Scientist: The target is adenylate cyclase from Eubacteriales, possibly one domain of it: MSFTLRTAADVYKFALPLYDYLSQNGHAKEADALVKVVDSCYPQSAQALDAHRRAFNQIRETVPDLPAQYLIALNEALEILSK

The starting nanobody, numbered sequentially along its chain, is: EVQLVESGGGVVQPGGSLRLSCAASGFTISDFLLYWYRQAAGIERELIASITSNGFTAYVDSVKGRFTISRDNSENTMYLQMNSLRAEDTGLYYCTARRTGDSSWREDGVKLYWGQGTLVTVSS

Structure prediction before any mutation:
Amino acid sequence: MSFTLRTAADVYKFALPLYDYLSQNGHAKEADALVKVVDSCYPQSAQALDAHRRAFNQIRETVPDLPAQYLIALNEALEILSK
Amino acid sequence: EVQLVESGGGVVQPGGSLRLSCAASGFTISDFLLYWYRQAAGIERELIASITSNGFTAYVDSVKGRFTISRDNSENTMYLQMNSLRAEDTGLYYCTARRTGDSSWREDGVKLYWGQGTLVTVSS
């Protein structure tokens, strides 16, 4: 099963499987940080985008053993969020 | 017209190296995700490596540590350096490019292009 990400909506949908992977594979701190971003209310969409971008970037920096399917999707997510 | 052209394939012995090129025309690769696929006989095409617009890479396990994807935006070209080649690396190698934008972007009309590919044969 692949995570092909094209739009911001795909990025938000990807957050759940990423959270599940992190929480089940010894990355509870990263999982907790991600779920706080996903569950938060933001006054402006730009704040939500920036918060997701920071959380995803932190995960890429601190979880070096992501399986290829998650890393490819995470890289795609960060590309989408960088605009 | 948008075009991607692969080159650099050839016949090499196991343990050898090849460098593949993927030259783009009709668009500038700088804002694109770039990918390498390969297809061995009797097997579906598989994604093997990707690189983001700002240089983050990912590799499938079968090539990690042996292959390196890179991009040179000034030459509008992507590369795949293949080291420690094995017989199972034999196949046609294809490149592709895909644009993704911010949250408001729809995916561009740039589709995966299946050109001729470049043939890599690893044989003893």

All structures and outcomes here are computed rather than measured.

Should I expect G101N in the binder to leave binding intact, or change it?

Colleague: Leave it intact, by prediction, so the start remains our template, the best design so far. In CDR3, G101 grazes target I80 and K83, and asparagine makes equally faint contact with target R6 and K83.

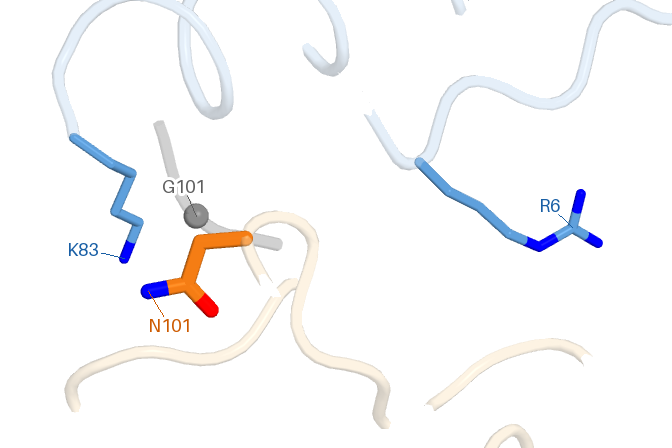
G101N with target R6 and K83, showing the old residue in gray, the new one in orange and target residues in blue. The close-ups each come from a single predicted structure, whose polar contacts are dashed; some don't hold up in repeat predictions, and the text doesn't count them.

Scientist: Would the binder bind better or worse after T100V?

Colleague: Better, the prediction says, and T100V joins the template. This CDR3 threonine only brushes target L5, E79 and I80, whereas valine packs against E79 and I80. Swapping a hydroxyl for a methyl probably suits the isoleucine and the glutamate's carbon stem.

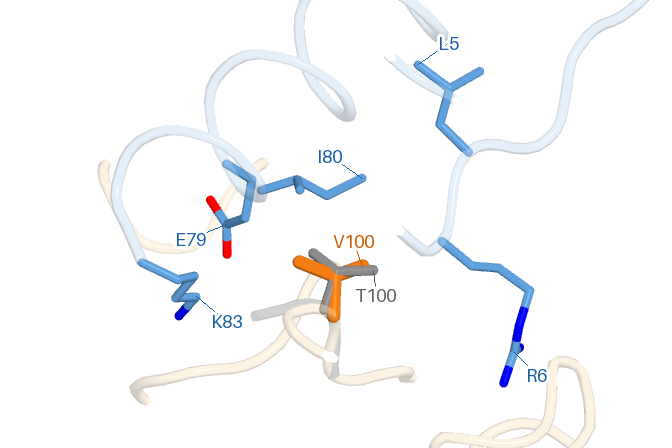
T100V with target L5, R6, E79, I80 and K83.

Scientist: Should T52S be considered a downgrade from the template?

Colleague: Yes, a predicted downgrade, so T52 stays. This CDR2 threonine rests against target N75, while serine only skims target E79. The missing methyl probably provides that packing.

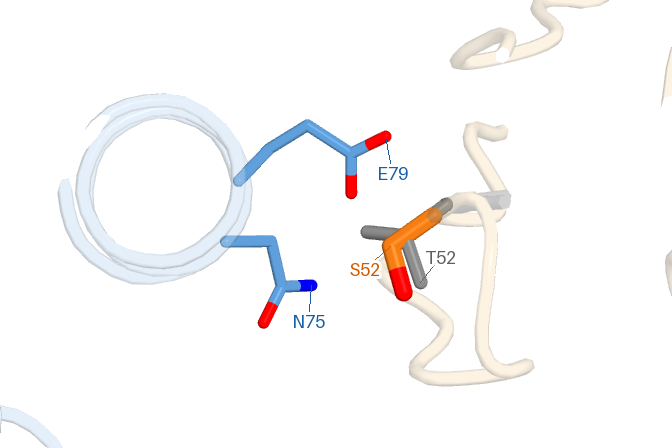
T52S with target N75 and E79.

Scientist: What happens to binding when the binder carries A58W?

Colleague: It is expected to deteriorate sharply. A58 in CDR2 sits against L71 and I72 on a target helix. Tryptophan meets target R60 and L71 instead, with the binder in a different pose, which suggests the original fit has no room for it.

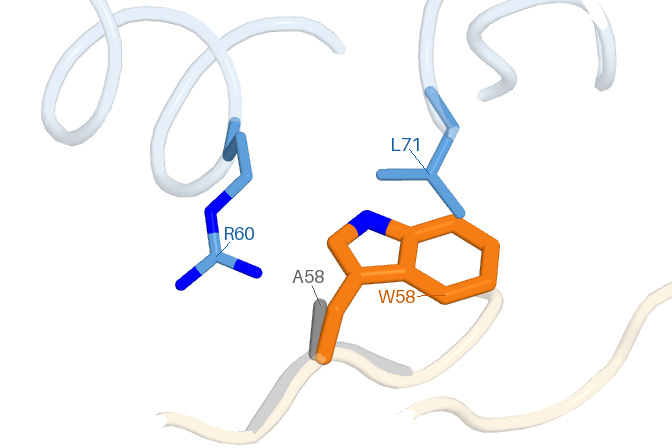
A58W with target R60 and L71, the old binder laid onto the new pose.

Scientist: Does S50G leave binding intact, or change it?

Colleague: Predicted binding changes, much for the worse. S50 in CDR2 makes only light contact with target I72, yet the glycine variant cannot be placed with confidence. That contact hardly explains the loss, though glycine may loosen the local backbone.

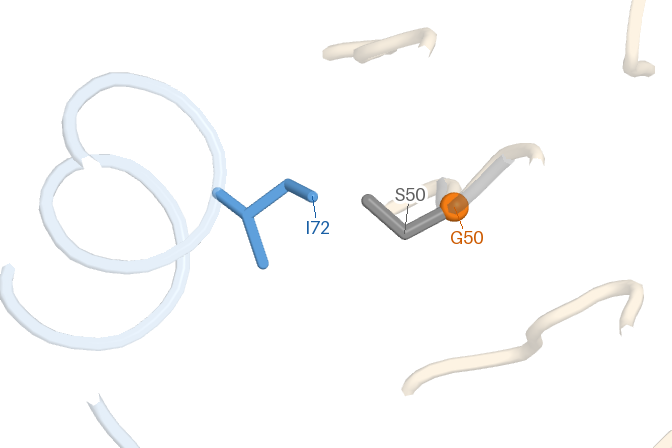
S50G with target I72, the variant laid onto the earlier pose.

Scientist: Is binding better or worse after S103D?

Colleague: Neither, it is predicted to be similar, and S103 stays. The CDR3 serine grazes target T7 and aspartate finds no lasting partner, so little seems to be at stake.

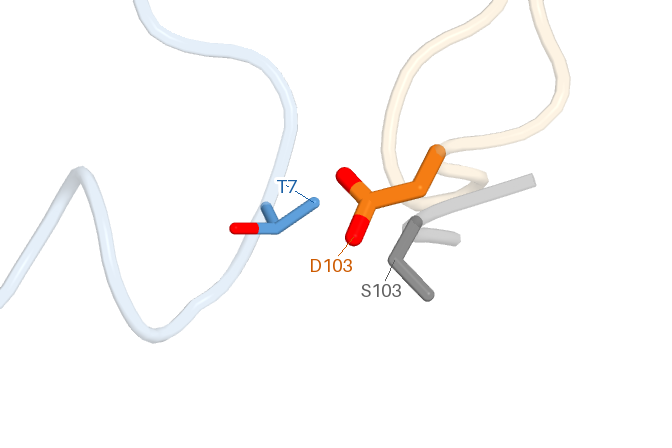
S103D with target T7.

Scientist: Would you call S104P a downgrade?

Colleague: No, a computed upgrade, making the template T100V/S104P. S104 in CDR3 has no stable contact with the target. Proline packs against target L49 and K83 and forms a backbone-to-backbone hydrogen bond with target A8. Its ring may hold the loop in a shape that fits.

Nearby, binder V100 gains packing against target K83, and binder W105 against target A8. Binder R98 is no longer close to the like charge of target R6, though binder R99 now approaches that of target K83.

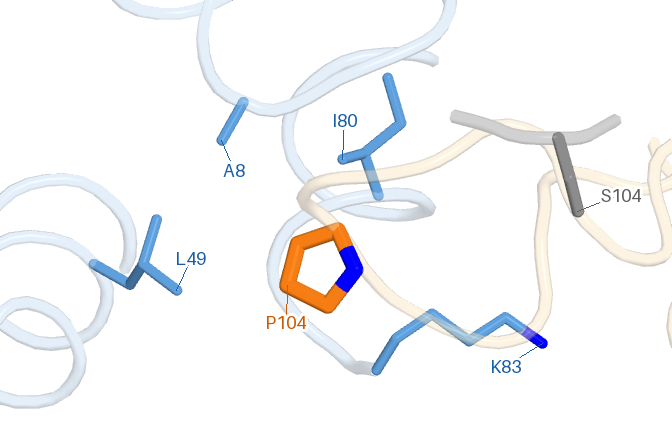
S104P with target A8, L49, I80 and K83, the old binder laid onto the new pose.

Scientist: What does R106S do to binding?

Colleague: It stays level in the prediction, so the template is unchanged. The CDR3 arginine brushes target T7, and serine brushes target R6 and T7. Binder E107 loses its packing against target R6 at no evident cost.

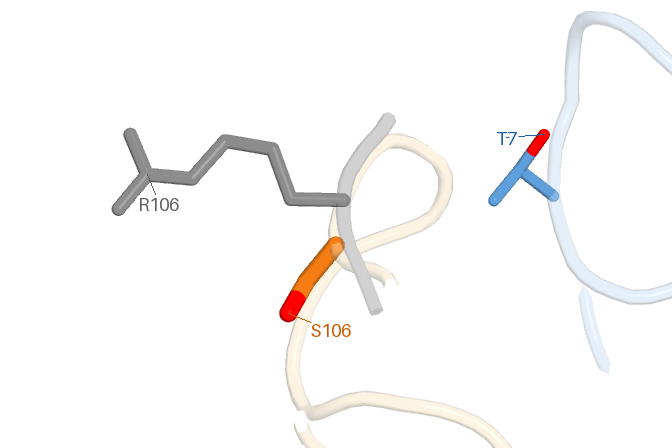
R106S with target T7.

Scientist: Should I expect S53H to change binding?

Colleague: Yes, it is predicted to be far worse. S53 in CDR2 hydrogen-bonds to target E79 through both backbone and side chain, and with histidine no reliable pose emerges. The ring is probably too bulky to stand in for that hydroxyl.

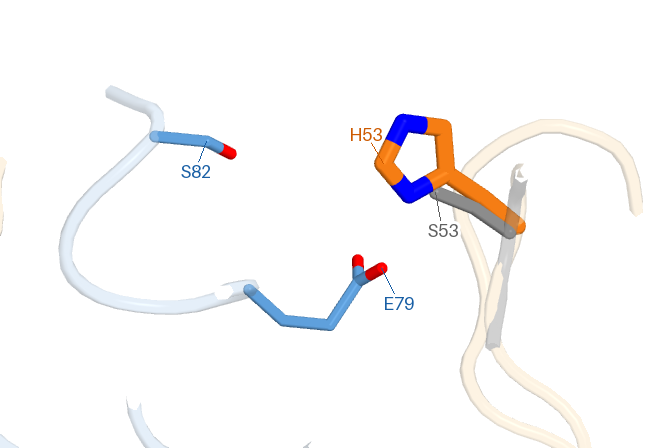
S53H with target E79 and S82.

Scientist: Would the binder do better or worse with R98W?

Colleague: Neither, modelled binding is similar, and R98 stays. This CDR3 arginine hydrogen-bonds to the backbone of target L5 and forms a salt bridge with target E76. Tryptophan instead lies against target R6 and I80.

Binder G101 gains a backbone hydrogen bond to target K83, and binder E107 meets target T7 but nears the like charge of target D10. Binder V100 loses packing with target E79, and binder P104 with target L49 and K83. Gains and losses seem to cancel.

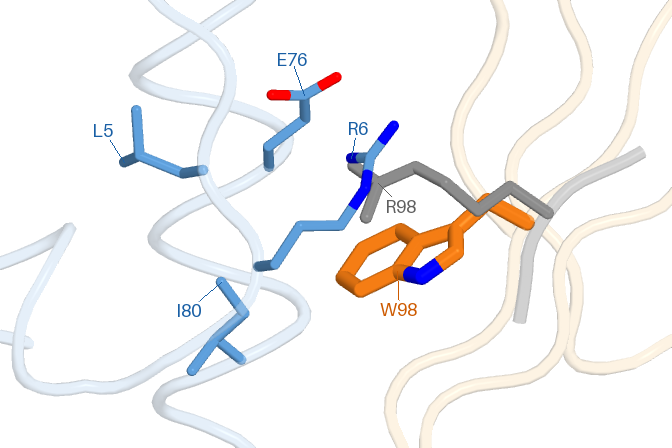
R98W with target L5, R6, E76 and I80.

Scientist: Is V100D a downgrade from the template?

Colleague: Yes, a large one by prediction. Valine packs against target E79, I80 and K83, while aspartate only skims these and target R6. Binder P104 also loses its packing with target K83, and one like-charge pairing, binder R99 with target K83, gives way to another, binder E107 with target D10. With valine also ahead of threonine, this spot appears to prefer a nonpolar group, and target E79 may repel an acid.

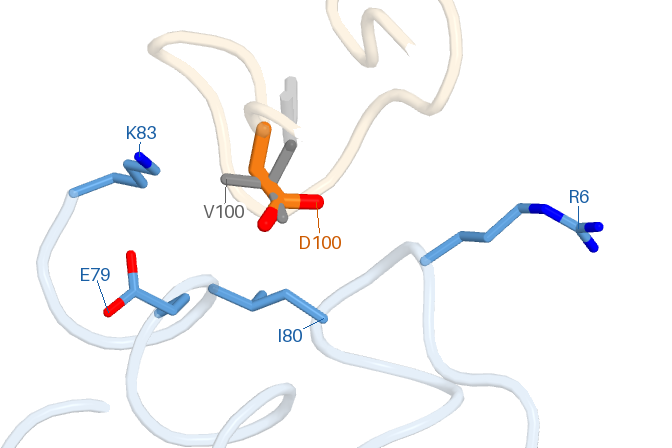
V100D with target R6, E79, I80 and K83.

Scientist: What happens when the binder carries R106N?

Colleague: Predicted binding improves, and the template becomes T100V/S104P/R106N. Both arginine and asparagine just graze target T7, and binder W105 loses packing against target Y12. The contacts don't explain this gain.

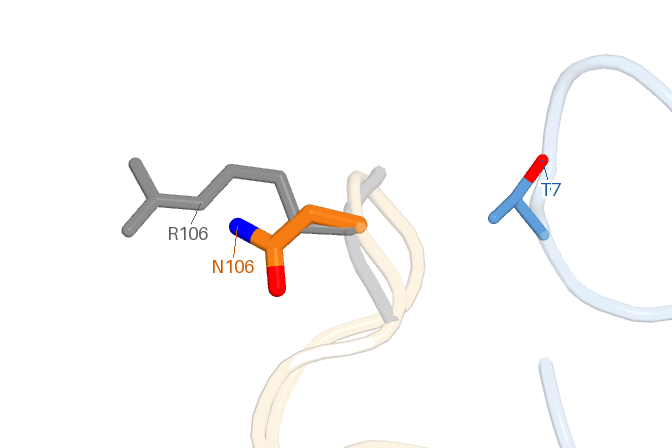
R106N with target T7.

Scientist: Will N106Y leave binding intact, or change it?

Colleague: Change it, with a steep predicted decline. Tyrosine gives up the light touch on target T7 and finds no steady replacement. Binder P104 loses its hydrogen bond to target A8 and its packing with target L49, suggesting a disturbed loop. Binder T57 gains a backbone hydrogen bond to target N75 and binder R99 moves clear of target K83, but these evidently don't compensate.

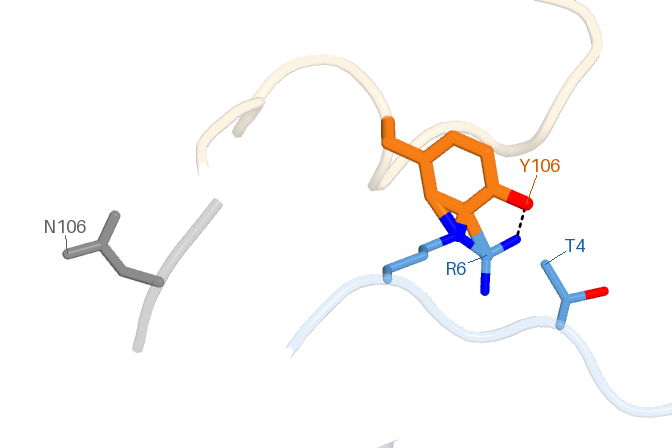
N106Y with target T4 and R6, the old binder laid onto the new pose.

Scientist: Is binding better or worse after R98D?

Colleague: Far worse, as computed. Aspartate forms a salt bridge with target R6 but gives up arginine's bonds to target L5 and E76. Tryptophan loses those too and holds level, so the likelier trouble is a short acid near target E76, without a large side chain's packing.

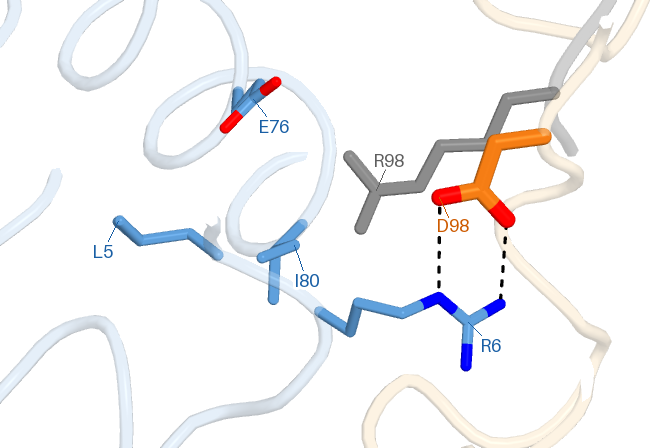
R98D with target L5, R6, E76 and I80.

Scientist: Should I count F56E as a downgrade?

Colleague: Yes, a severe one in the prediction. F56 in CDR2 lies against target R60, and the glutamate variant has no trustworthy pose. An acid might seem a natural partner for arginine, but the ring's broad face apparently matters more.

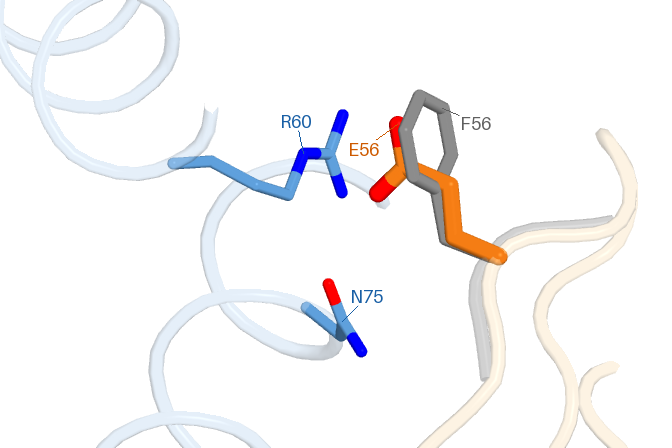
F56E with target R60 and N75, the variant laid onto the earlier pose.

Scientist: How does binding respond to N106F?

Colleague: It is expected to deteriorate greatly. Like tyrosine, phenylalanine loses the faint contact with target T7. Binder P104 stops packing against target K83, and binder W105 against target S45 and L49. Binder T57 gains a backbone hydrogen bond to target N75, and binder E107 a salt bridge with target R6, yet both aromatic mutations seem to unseat the neighbouring loop residues.

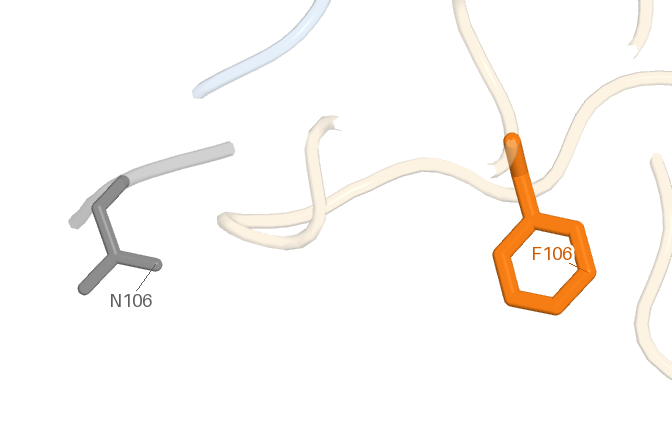
N106F, the old binder laid onto the new pose, with no target residue near enough to draw.

Scientist: On the present template, does S103D change binding?

Colleague: It leaves predicted binding intact, and this step is not carried forward. Serine and aspartate both brush target K83. Binder W105 regains target Y12 and binder E107 forms a salt bridge with target R6, perhaps offset by binder P104 losing its packing with target K83.

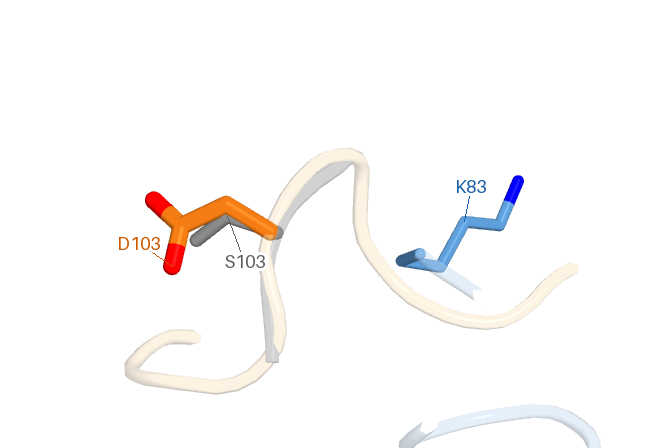
S103D with target K83.

Scientist: Would the binder bind better or worse after D102W?

Colleague: Much worse, according to the prediction. D102 in CDR3 only grazes target K83. Tryptophan takes over the backbone hydrogen bond with target A8 and the packing against target L49, while binder P104 loses both, along with target K83. The pose shifts, and binder G101 gains a backbone hydrogen bond with target R6. The new residue seems to displace a better arrangement.

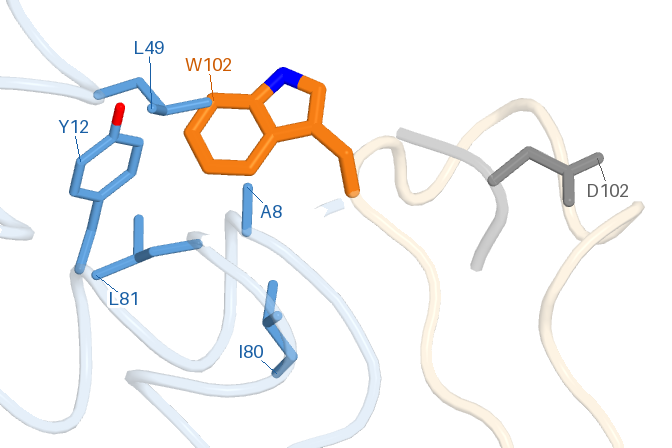
D102W with target A8, Y12, L49, I80 and L81, the old binder laid onto the new pose.

Scientist: Which design is best overall?

Colleague: T100V/S104P/R106N, which has a confidently modelled interface and is predicted to bind far better than the start: EVQLVESGGGVVQPGGSLRLSCAASGFTISDFLLYWYRQAAGIERELIASITSNGFTAYVDSVKGRFTISRDNSENTMYLQMNSLRAEDTGLYYCTARRVGDSPWNEDGVKLYWGQGTLVTVSS

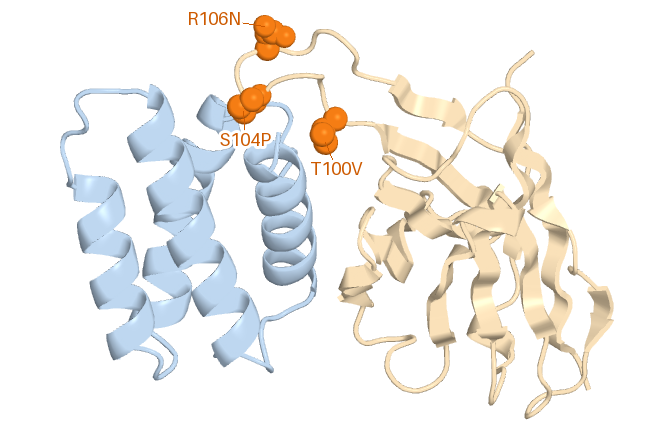
The final complex, with the target pale blue, the binder pale orange and the side chains of T100V/S104P/R106N as orange spheres.

Scientist: What does this target want from a binder?

Colleague: The predictions favor a close fit between CDR2 and the target's helices. That means a threonine at binder 52 against target N75, a small hydroxyl at 53 for target E79, an aromatic at 56 on target R60, and a small residue at 58 against target L71 and I72. Binder L33 and Y35 meet target E76, and binder L47 meets target I72, though no step varies them.

In CDR3, they favor nonpolar valine at 100 against target E79, I80 and K83, and proline at 104 by target A8 and L49, with binder W105 packing alongside. Asparagine is preferred at binder 106 for unclear reasons. Binder 98 accepts arginine or tryptophan, and 101 and 103 tolerate the polar mutations tried.

They disfavor acids at binder 56, 98 and 100, bulky rings at 53, 58, 102 and 106, and trimming 50 to glycine or 52 to serine.